Side-chain replacements in a minibinder against an alpha/beta hydrolase

Target, an alpha/beta hydrolase: MTTNKPATQLLFLPGLGNSDANHWQSLWALKRPNSLRFQPGSWDEPNLTDWLQALDTAIDEAEAPVLLVAHSLSCLLVAHWVQEANSSDERAHRLAQVSGALLVAVPDPGAKAFPPEASGFRNPPARPLPFPALVVASSDDPYATTAYAQQQAAAWQADFVDVGACGHINAASQLGEWPQGWALLEALA

Starting binder, 84 residues: MSRRRRRRRRLRILAVEYLVEALELSSDPEVIFEYIIRRLREDGYDDDFIIDTFAEAFADDDSENEYMRLLPFLFRLLRRRRRR

Backbone model:
Amino acid sequence: MTTNKPATQLLFLPGLGNSDANHWQSLWALKRPNSLRFQPGSWDEPNLTDWLQALDTAIDEAEAPVLLVAHSLSCLLVAHWVQEANSSDERAHRLAQVSGALLVAVPDPGAKAFPPEASGFRNPPARPLPFPALVVASSDDPYATTAYAQQQAAAWQADFVDVGACGHINAASQLGEWPQGWALLEALA
Amino acid sequence: MSRRRRRRRRLRILAVEYLVEALELSSDPEVIFEYIIRRLREDGYDDDFIIDTFAEAFADDDSENEYMRLLPFLFRLLRRRRRR
Repeated sequence: MTTNKPATQLLFLPGLGNSDANHWQSLWALKRPNSLRFQPGSWDEPNLTDWLQALDTAIDEAEAPVLLVAHSLSCLLVAHWVQEANSSDERAHRLAQVSGALLVAVPDPGAKAFPPEASGFRNPPARPLPFPALVVASSDDPYATTAYAQQQAAAWQADFVDVGACGHINAASQLGEWPQGWALLEALA
Repeated sequence: MSRRRRRRRRLRILAVEYLVEALELSSDPEVIFEYIIRRLREDGYDDDFIIDTFAEAFADDDSENEYMRLLPFLFRLLRRRRRR
């Protein structure tokens, strides 16, 4: 047994199509060598049951409480996952291991741009999250208006920040290590 | 979660937002400080609560991140003024 004190581990949840090496999530993972990343069966044909199981597996691998760092589709995953947590003692225990969530670029399932392959993620529960959460929105995100994102944050009883025109807050946004986002993560923690 | 912990977290998030706004207005640390502290006071936070919150936050940051370097500096300025 090691003598380490548990510190919160970051658990990265990329969205549809994964996050490439230039994505801020990937760059943040390099800065935190003990961070985790969930691994669903398919990034391009997302299946809710598969992604829920992948999140369970990733949490089970953690050695300390996790802070979820979700992008896009995985923000909806988190809401679905929380709803499923009361299905068993094991799921309730996993929920207790989550210290908070940074929910970046929440997509609107009703938007025209919402990918049809992600239809199983529609209708995310609109209920308070049982951990601190911060929704981070971009004012020109093609997948959601800031009004939608703010309304969803309110339903989840999460804090809300609009970071201005940052597209879908992905690799194409060219944020590098995204200093503002990191500061928000640290403020959430 | 306790209401005090929730208030501290909201304060920290607001401080980051106000720092971003202040940096668009000025590069002068005193102007940045005055802007952030004024905005937090307008949100209803007293100085002791602000000092206590920053004393616990950002203390163990080894960051190349400019925002994370500036926030502890502002905490020290507030603390120094309270000694008067």

The site comprises the target's C-terminal helix (P179 to L188), terminal A189, and neighboring strand and loop residues, including P132, L134, D159 and V161. Binder helix 1 lies across it through R9, R10, R12, I13, V16, E17 and V20. Binder loop residue N65 and helix 4 residues Y67 and M68 meet the target helix. All structures and outcomes are computed, and none of these binders has been made or assayed. Each mutant is built from and compared with the best design so far, called the reference.

1. I13K/Y67T is far inferior to the starting design by the score. In the reference, I13 rests against target L134 and D159, and Y67 against P179, Q180 and A183. The mutant has no reliable pose. A charge beside L134 and the loss of an aromatic ring could each be responsible.

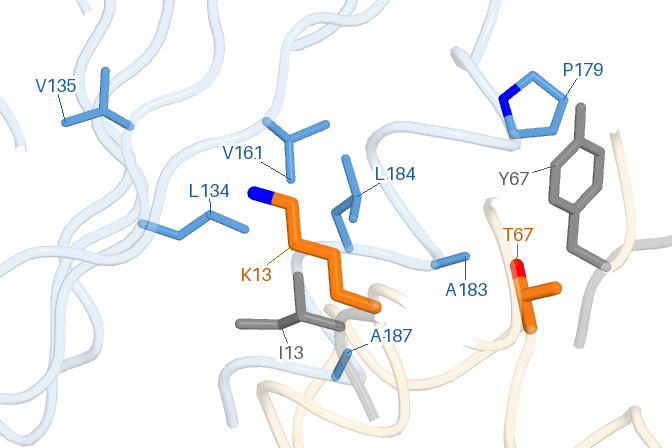
I13K/Y67T laid onto the reference pose near target L134, V161, P179 and A183, with old side chains gray, new ones orange and target residues blue. The close-ups each come from a single predicted structure, whose polar contacts are dashed; the text counts only contacts that most of the models share.

2. R12I/I13H is expected to reduce affinity sharply. R12 hydrogen-bonds to the target backbone at A187 and A189, which an isoleucine side chain cannot do, while histidine makes position 13 more polar. Either may matter, but the mutant's placement is too uncertain to assign new contacts.

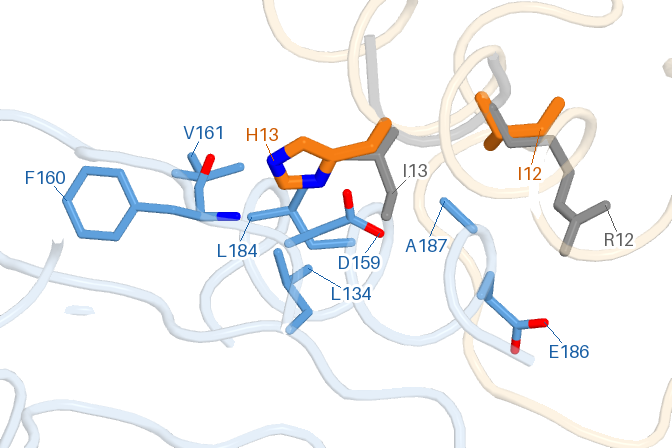
R12I/I13H laid onto the reference pose near target L134, D159 and A187.

3. I13L/N65V strongly underperforms in silico. Leucine keeps the hydrophobicity of I13 but changes the shape offered to target L134. Valine lacks the amide with which N65 can bond to the backbone of target P179. No dependable pose emerges, so even the conservative replacement cannot be assumed harmless.

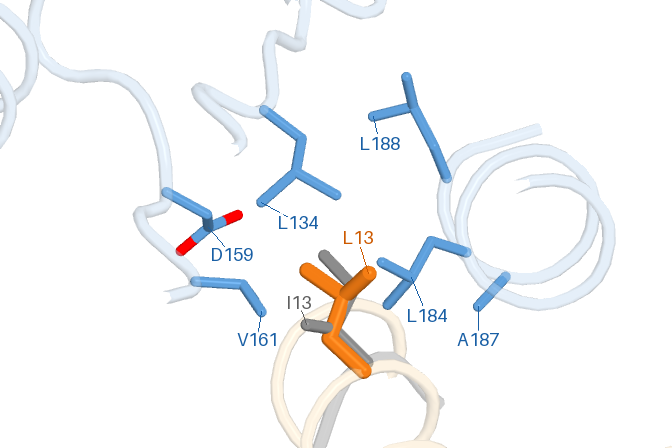
I13L among target L134, D159, V161 and L184.

4. R12V/N65F is predicted to be very harmful. V12 touches target A183, L184 and A187, and F65 touches E177 and P179, but both positions give up their hydrogen bonds to the target backbone. The binder shifts, and R10 loses its salt bridge with target D159. The added nonpolar contact apparently does not compensate.

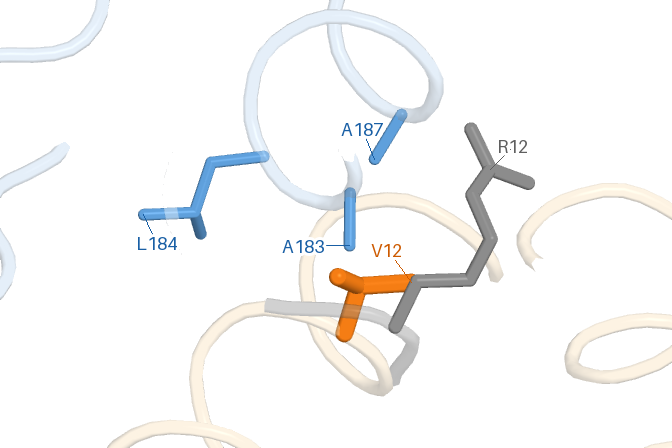
R12V beside target A183, L184 and A187, with the reference laid onto the new pose.

5. With R9F/N65M, the design is much inferior by the score. The reference sets R9 against target P132 and L188, and N65 against P179. A rigid ring may fit poorly at position 9, and methionine lacks the hydrogen-bond donor of N65, but the mutant cannot be placed well enough to tell.

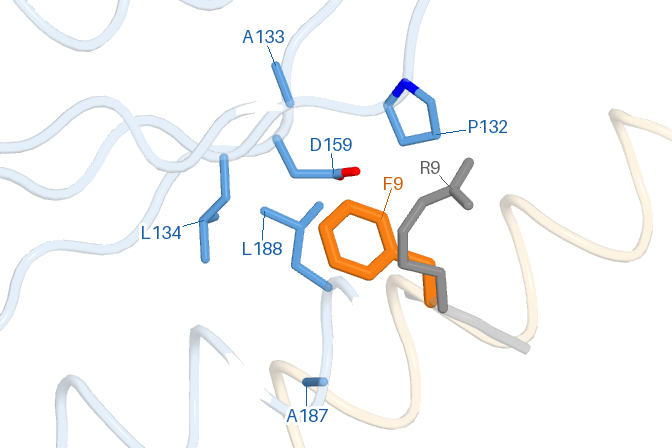
R9F near target P132, L134 and L188.

6. V20S/N65W underperforms by a wide margin in silico. S20 exchanges packing against target Q180 for a hydrogen bond, and position 65 leaves P179 to bond with target A183 and E186. Meanwhile, binder M68 loses those same two partners and Y67 loses Q180, suggesting that the bulky indole displaces helix 4.

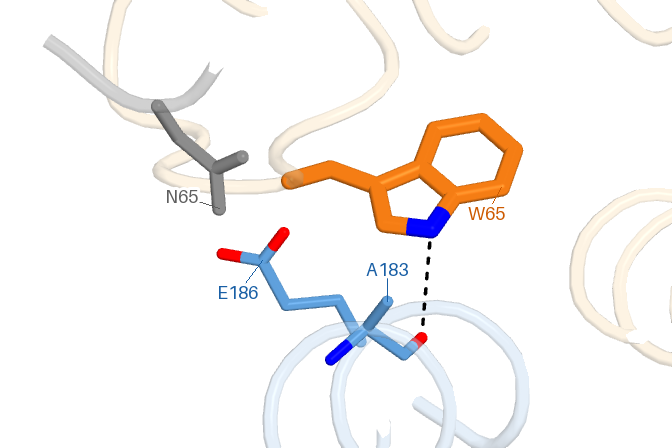
N65W beside target A183 and E186, with the reference laid onto the new pose.

7. R9I/E17Q is expected to enhance affinity and becomes the reference. I9 retains the contacts with target P132 and L188, nonpolar partners that plausibly suit isoleucine better than arginine. Q17 still meets target V161 and adds a hydrogen bond to Q180. Binder M1 and R5 also reach P132. Both replacements carry forward, with their separate contributions unknown.

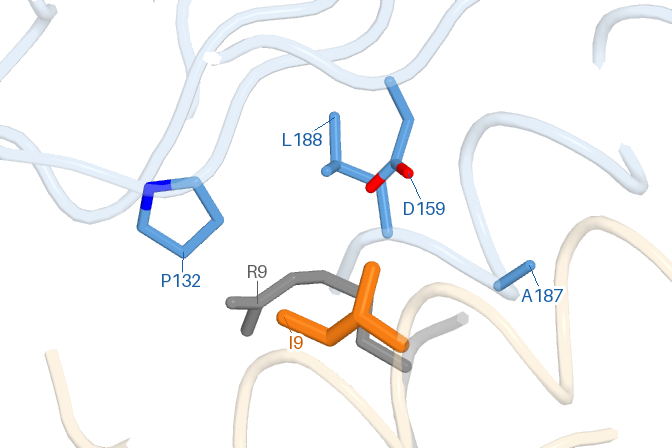
R9I near target P132, A187 and L188.

8. Against the new reference, I9K/F58V is predicted to be strongly harmful. K9 keeps target P132 and L188 and bonds to the L188 backbone, but returns a charge to this patch. In helix 3, V58 loses the contacts F58 makes with target E186 and A187. Either the charge or the lost packing may outweigh the new bond.

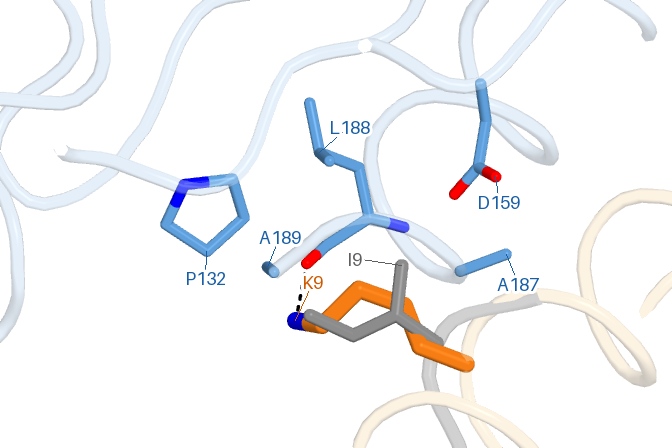
I9K near target P132, L188 and A189.

9. A large reduction in affinity is expected for I9S/R12K. S9 bonds to the backbone of target A187 but no longer covers P132 and L188. K12 still touches A187, yet makes none of arginine's backbone hydrogen bonds, and the pose moves. Positive charge alone seems a poor substitute for the guanidinium group.

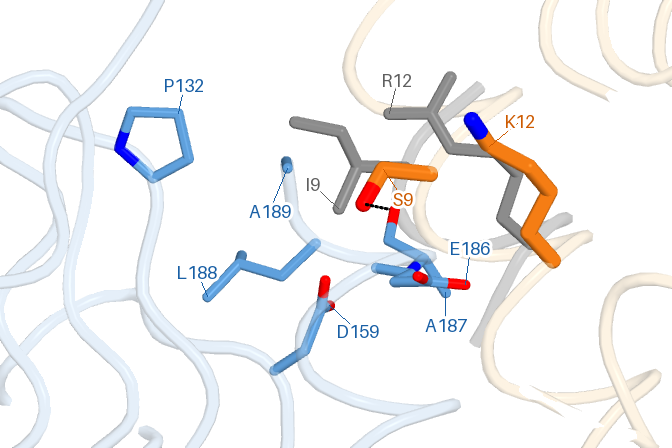
I9S/R12K near target P132, A187, L188 and A189.

10. D61V/F73A greatly outperforms the reference in silico and takes its place. Neither loop position 61 nor helix 4 position 73 contacts the target consistently, before or after. Elsewhere, R10 gains packing against target D159, R12 bonds to the L188 backbone and I13 reaches A187, while binder R5 and F58 lose their contacts. The benefit may be indirect. D61 lies near target E186 in the starting design, so relief of charge repulsion is possible, but F73A could equally contribute.

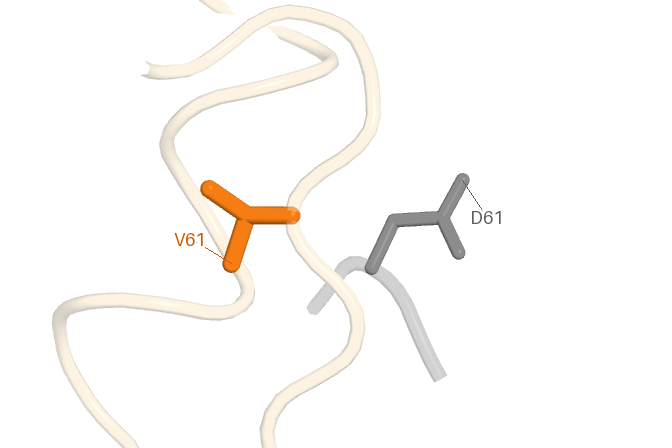
D61V with the reference laid onto the new pose and no target residue close enough to draw.

11. L14A/F58Y is inferior by the score. Neither position holds a stable target contact in either design. R12 nevertheless loses its bond to target L188, I13 leaves A187, and binder S63 loses a hydrogen bond to E186, although N65 gains packing on P179. Altered packing within the binder may be the cause.

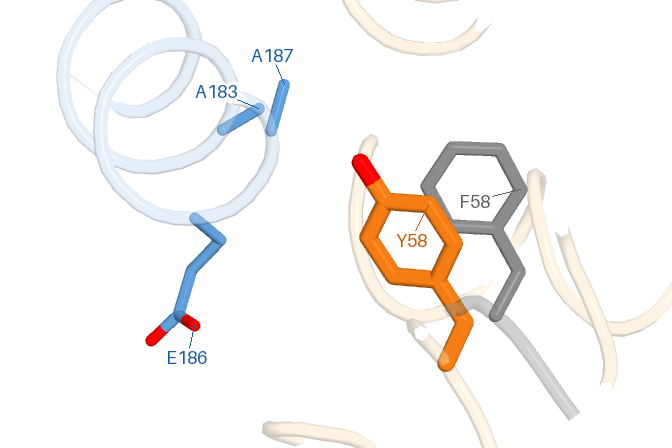
F58Y near target A183, E186 and A187, with the reference laid onto the new pose.

12. M68I/R83G is expected to reduce affinity substantially. M68 spans target A183 and E186, whereas the shorter, branched isoleucine reaches only A183. Helix 1 also loses contacts with target D159, A187 and L188, though Q17 gains L184. Position 83 has no persistent target contact, but an indirect effect of glycine remains possible.

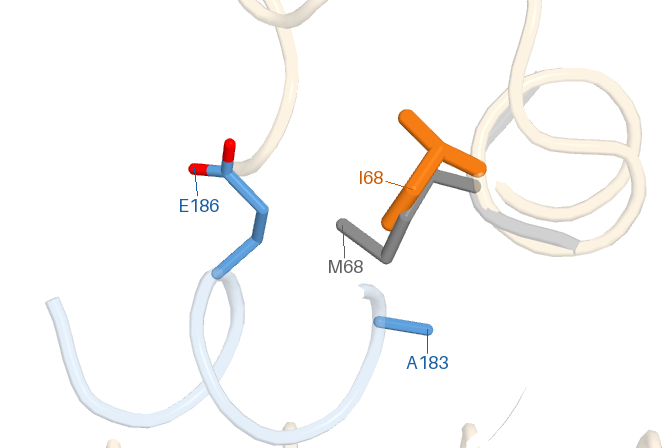
M68I beside target A183 and E186.

13. In silico, R12F/N65M underperforms severely. The reference R12 bonds to the backbone of target A187, L188 and A189, while N65 bonds to P179 and lies against W182 and A183. Neither new side chain can donate such bonds, which may explain why no credible pose is found.

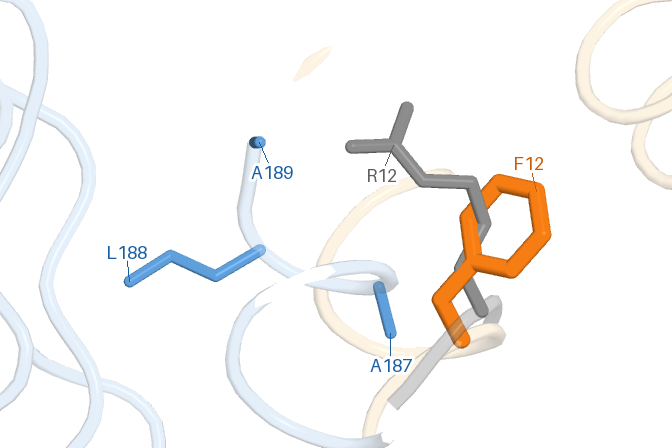
R12F laid onto the reference pose beside target A187, L188 and A189.

14. I9R/D60N is markedly inferior by the score. The restored R9 keeps the packing on target P132 and L188 and bonds to the L188 backbone, while R12 loses its own bond there. The two arginines may compete. Position 60 makes no lasting target contact as either residue, so the contacts only partly explain a drop this large.

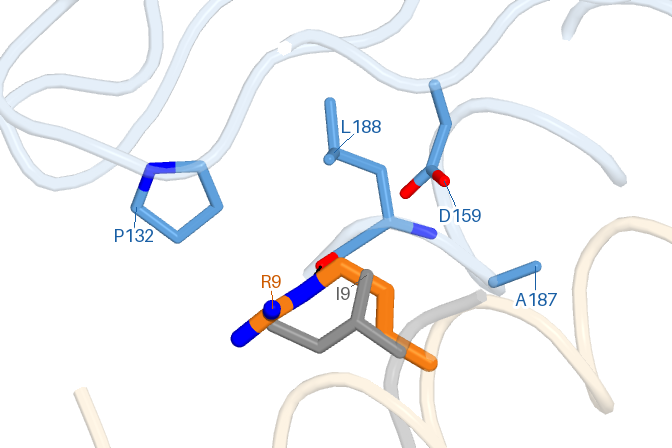
I9R near target P132, D159 and L188.

15. I9L/M68L is predicted to be highly harmful. L9 retains target L188 but loses P132, while L68 preserves methionine's contacts with A183 and E186. Binder R10, I13 and S63 each lose an interaction as well. Both replacements remain hydrophobic, so side-chain shape appears to matter at one or both positions.

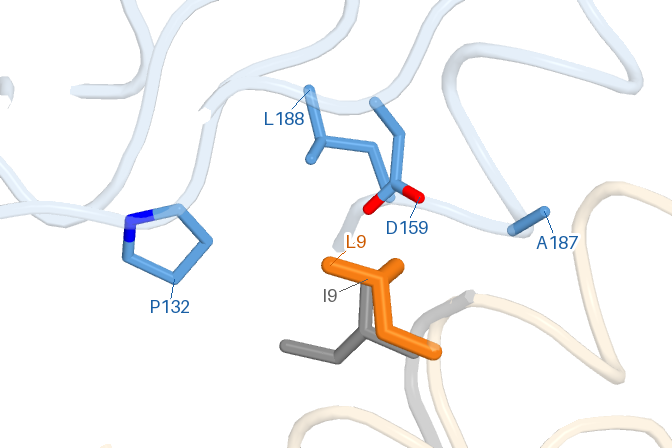
I9L near target P132, A187 and L188.

The best design is mutant 10, which carries R9I/E17Q/D61V/F73A. It is far superior to the start by the score, and its interface is predicted with confidence.

Final binder: MSRRRRRRIRLRILAVQYLVEALELSSDPEVIFEYIIRRLREDGYDDDFIIDTFAEAFADVDSENEYMRLLPALFRLLRRRRRR

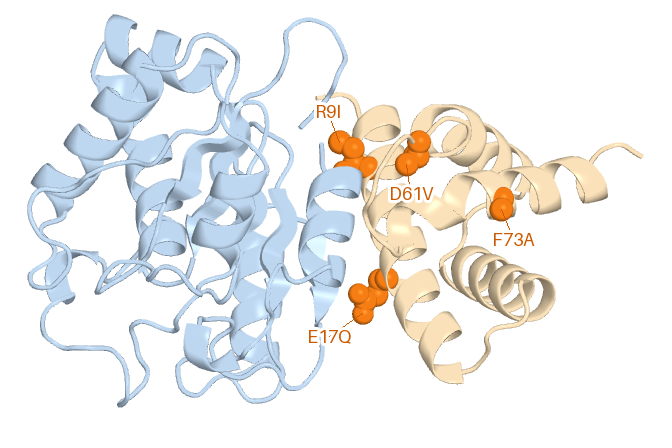
The final complex, with the target pale blue, the binder pale orange and the side chains of R9I/E17Q/D61V/F73A as orange spheres.

Against this target, the predictions favor a nonpolar stripe along binder helix 1: I9 on target P132 and L188, I13 on L134 and A187, V16 on A183 and L184, and V20 against Q180. Polar side chains border it, with R10 paired to target D159, R12 bonding to the C-terminal backbone, and Q17 to Q180 and the D162 backbone. Along the target helix, they favor a small amide at binder position 65 for the P179 backbone, an aromatic ring at 67 and a long, flexible methionine at 68. V61 and A73 are favored as a pair, without direct contact.

The predictions disfavor charged or small polar residues at position 9, polar residues at 13, and any of the tested substitutes for R12 or N65. Even conservative hydrophobic exchanges at 9, 13 and 68 warrant caution, as do new hydrogen bonds gained at the cost of packing. Because every mutant carries two replacements, these preferences at single positions remain inferences.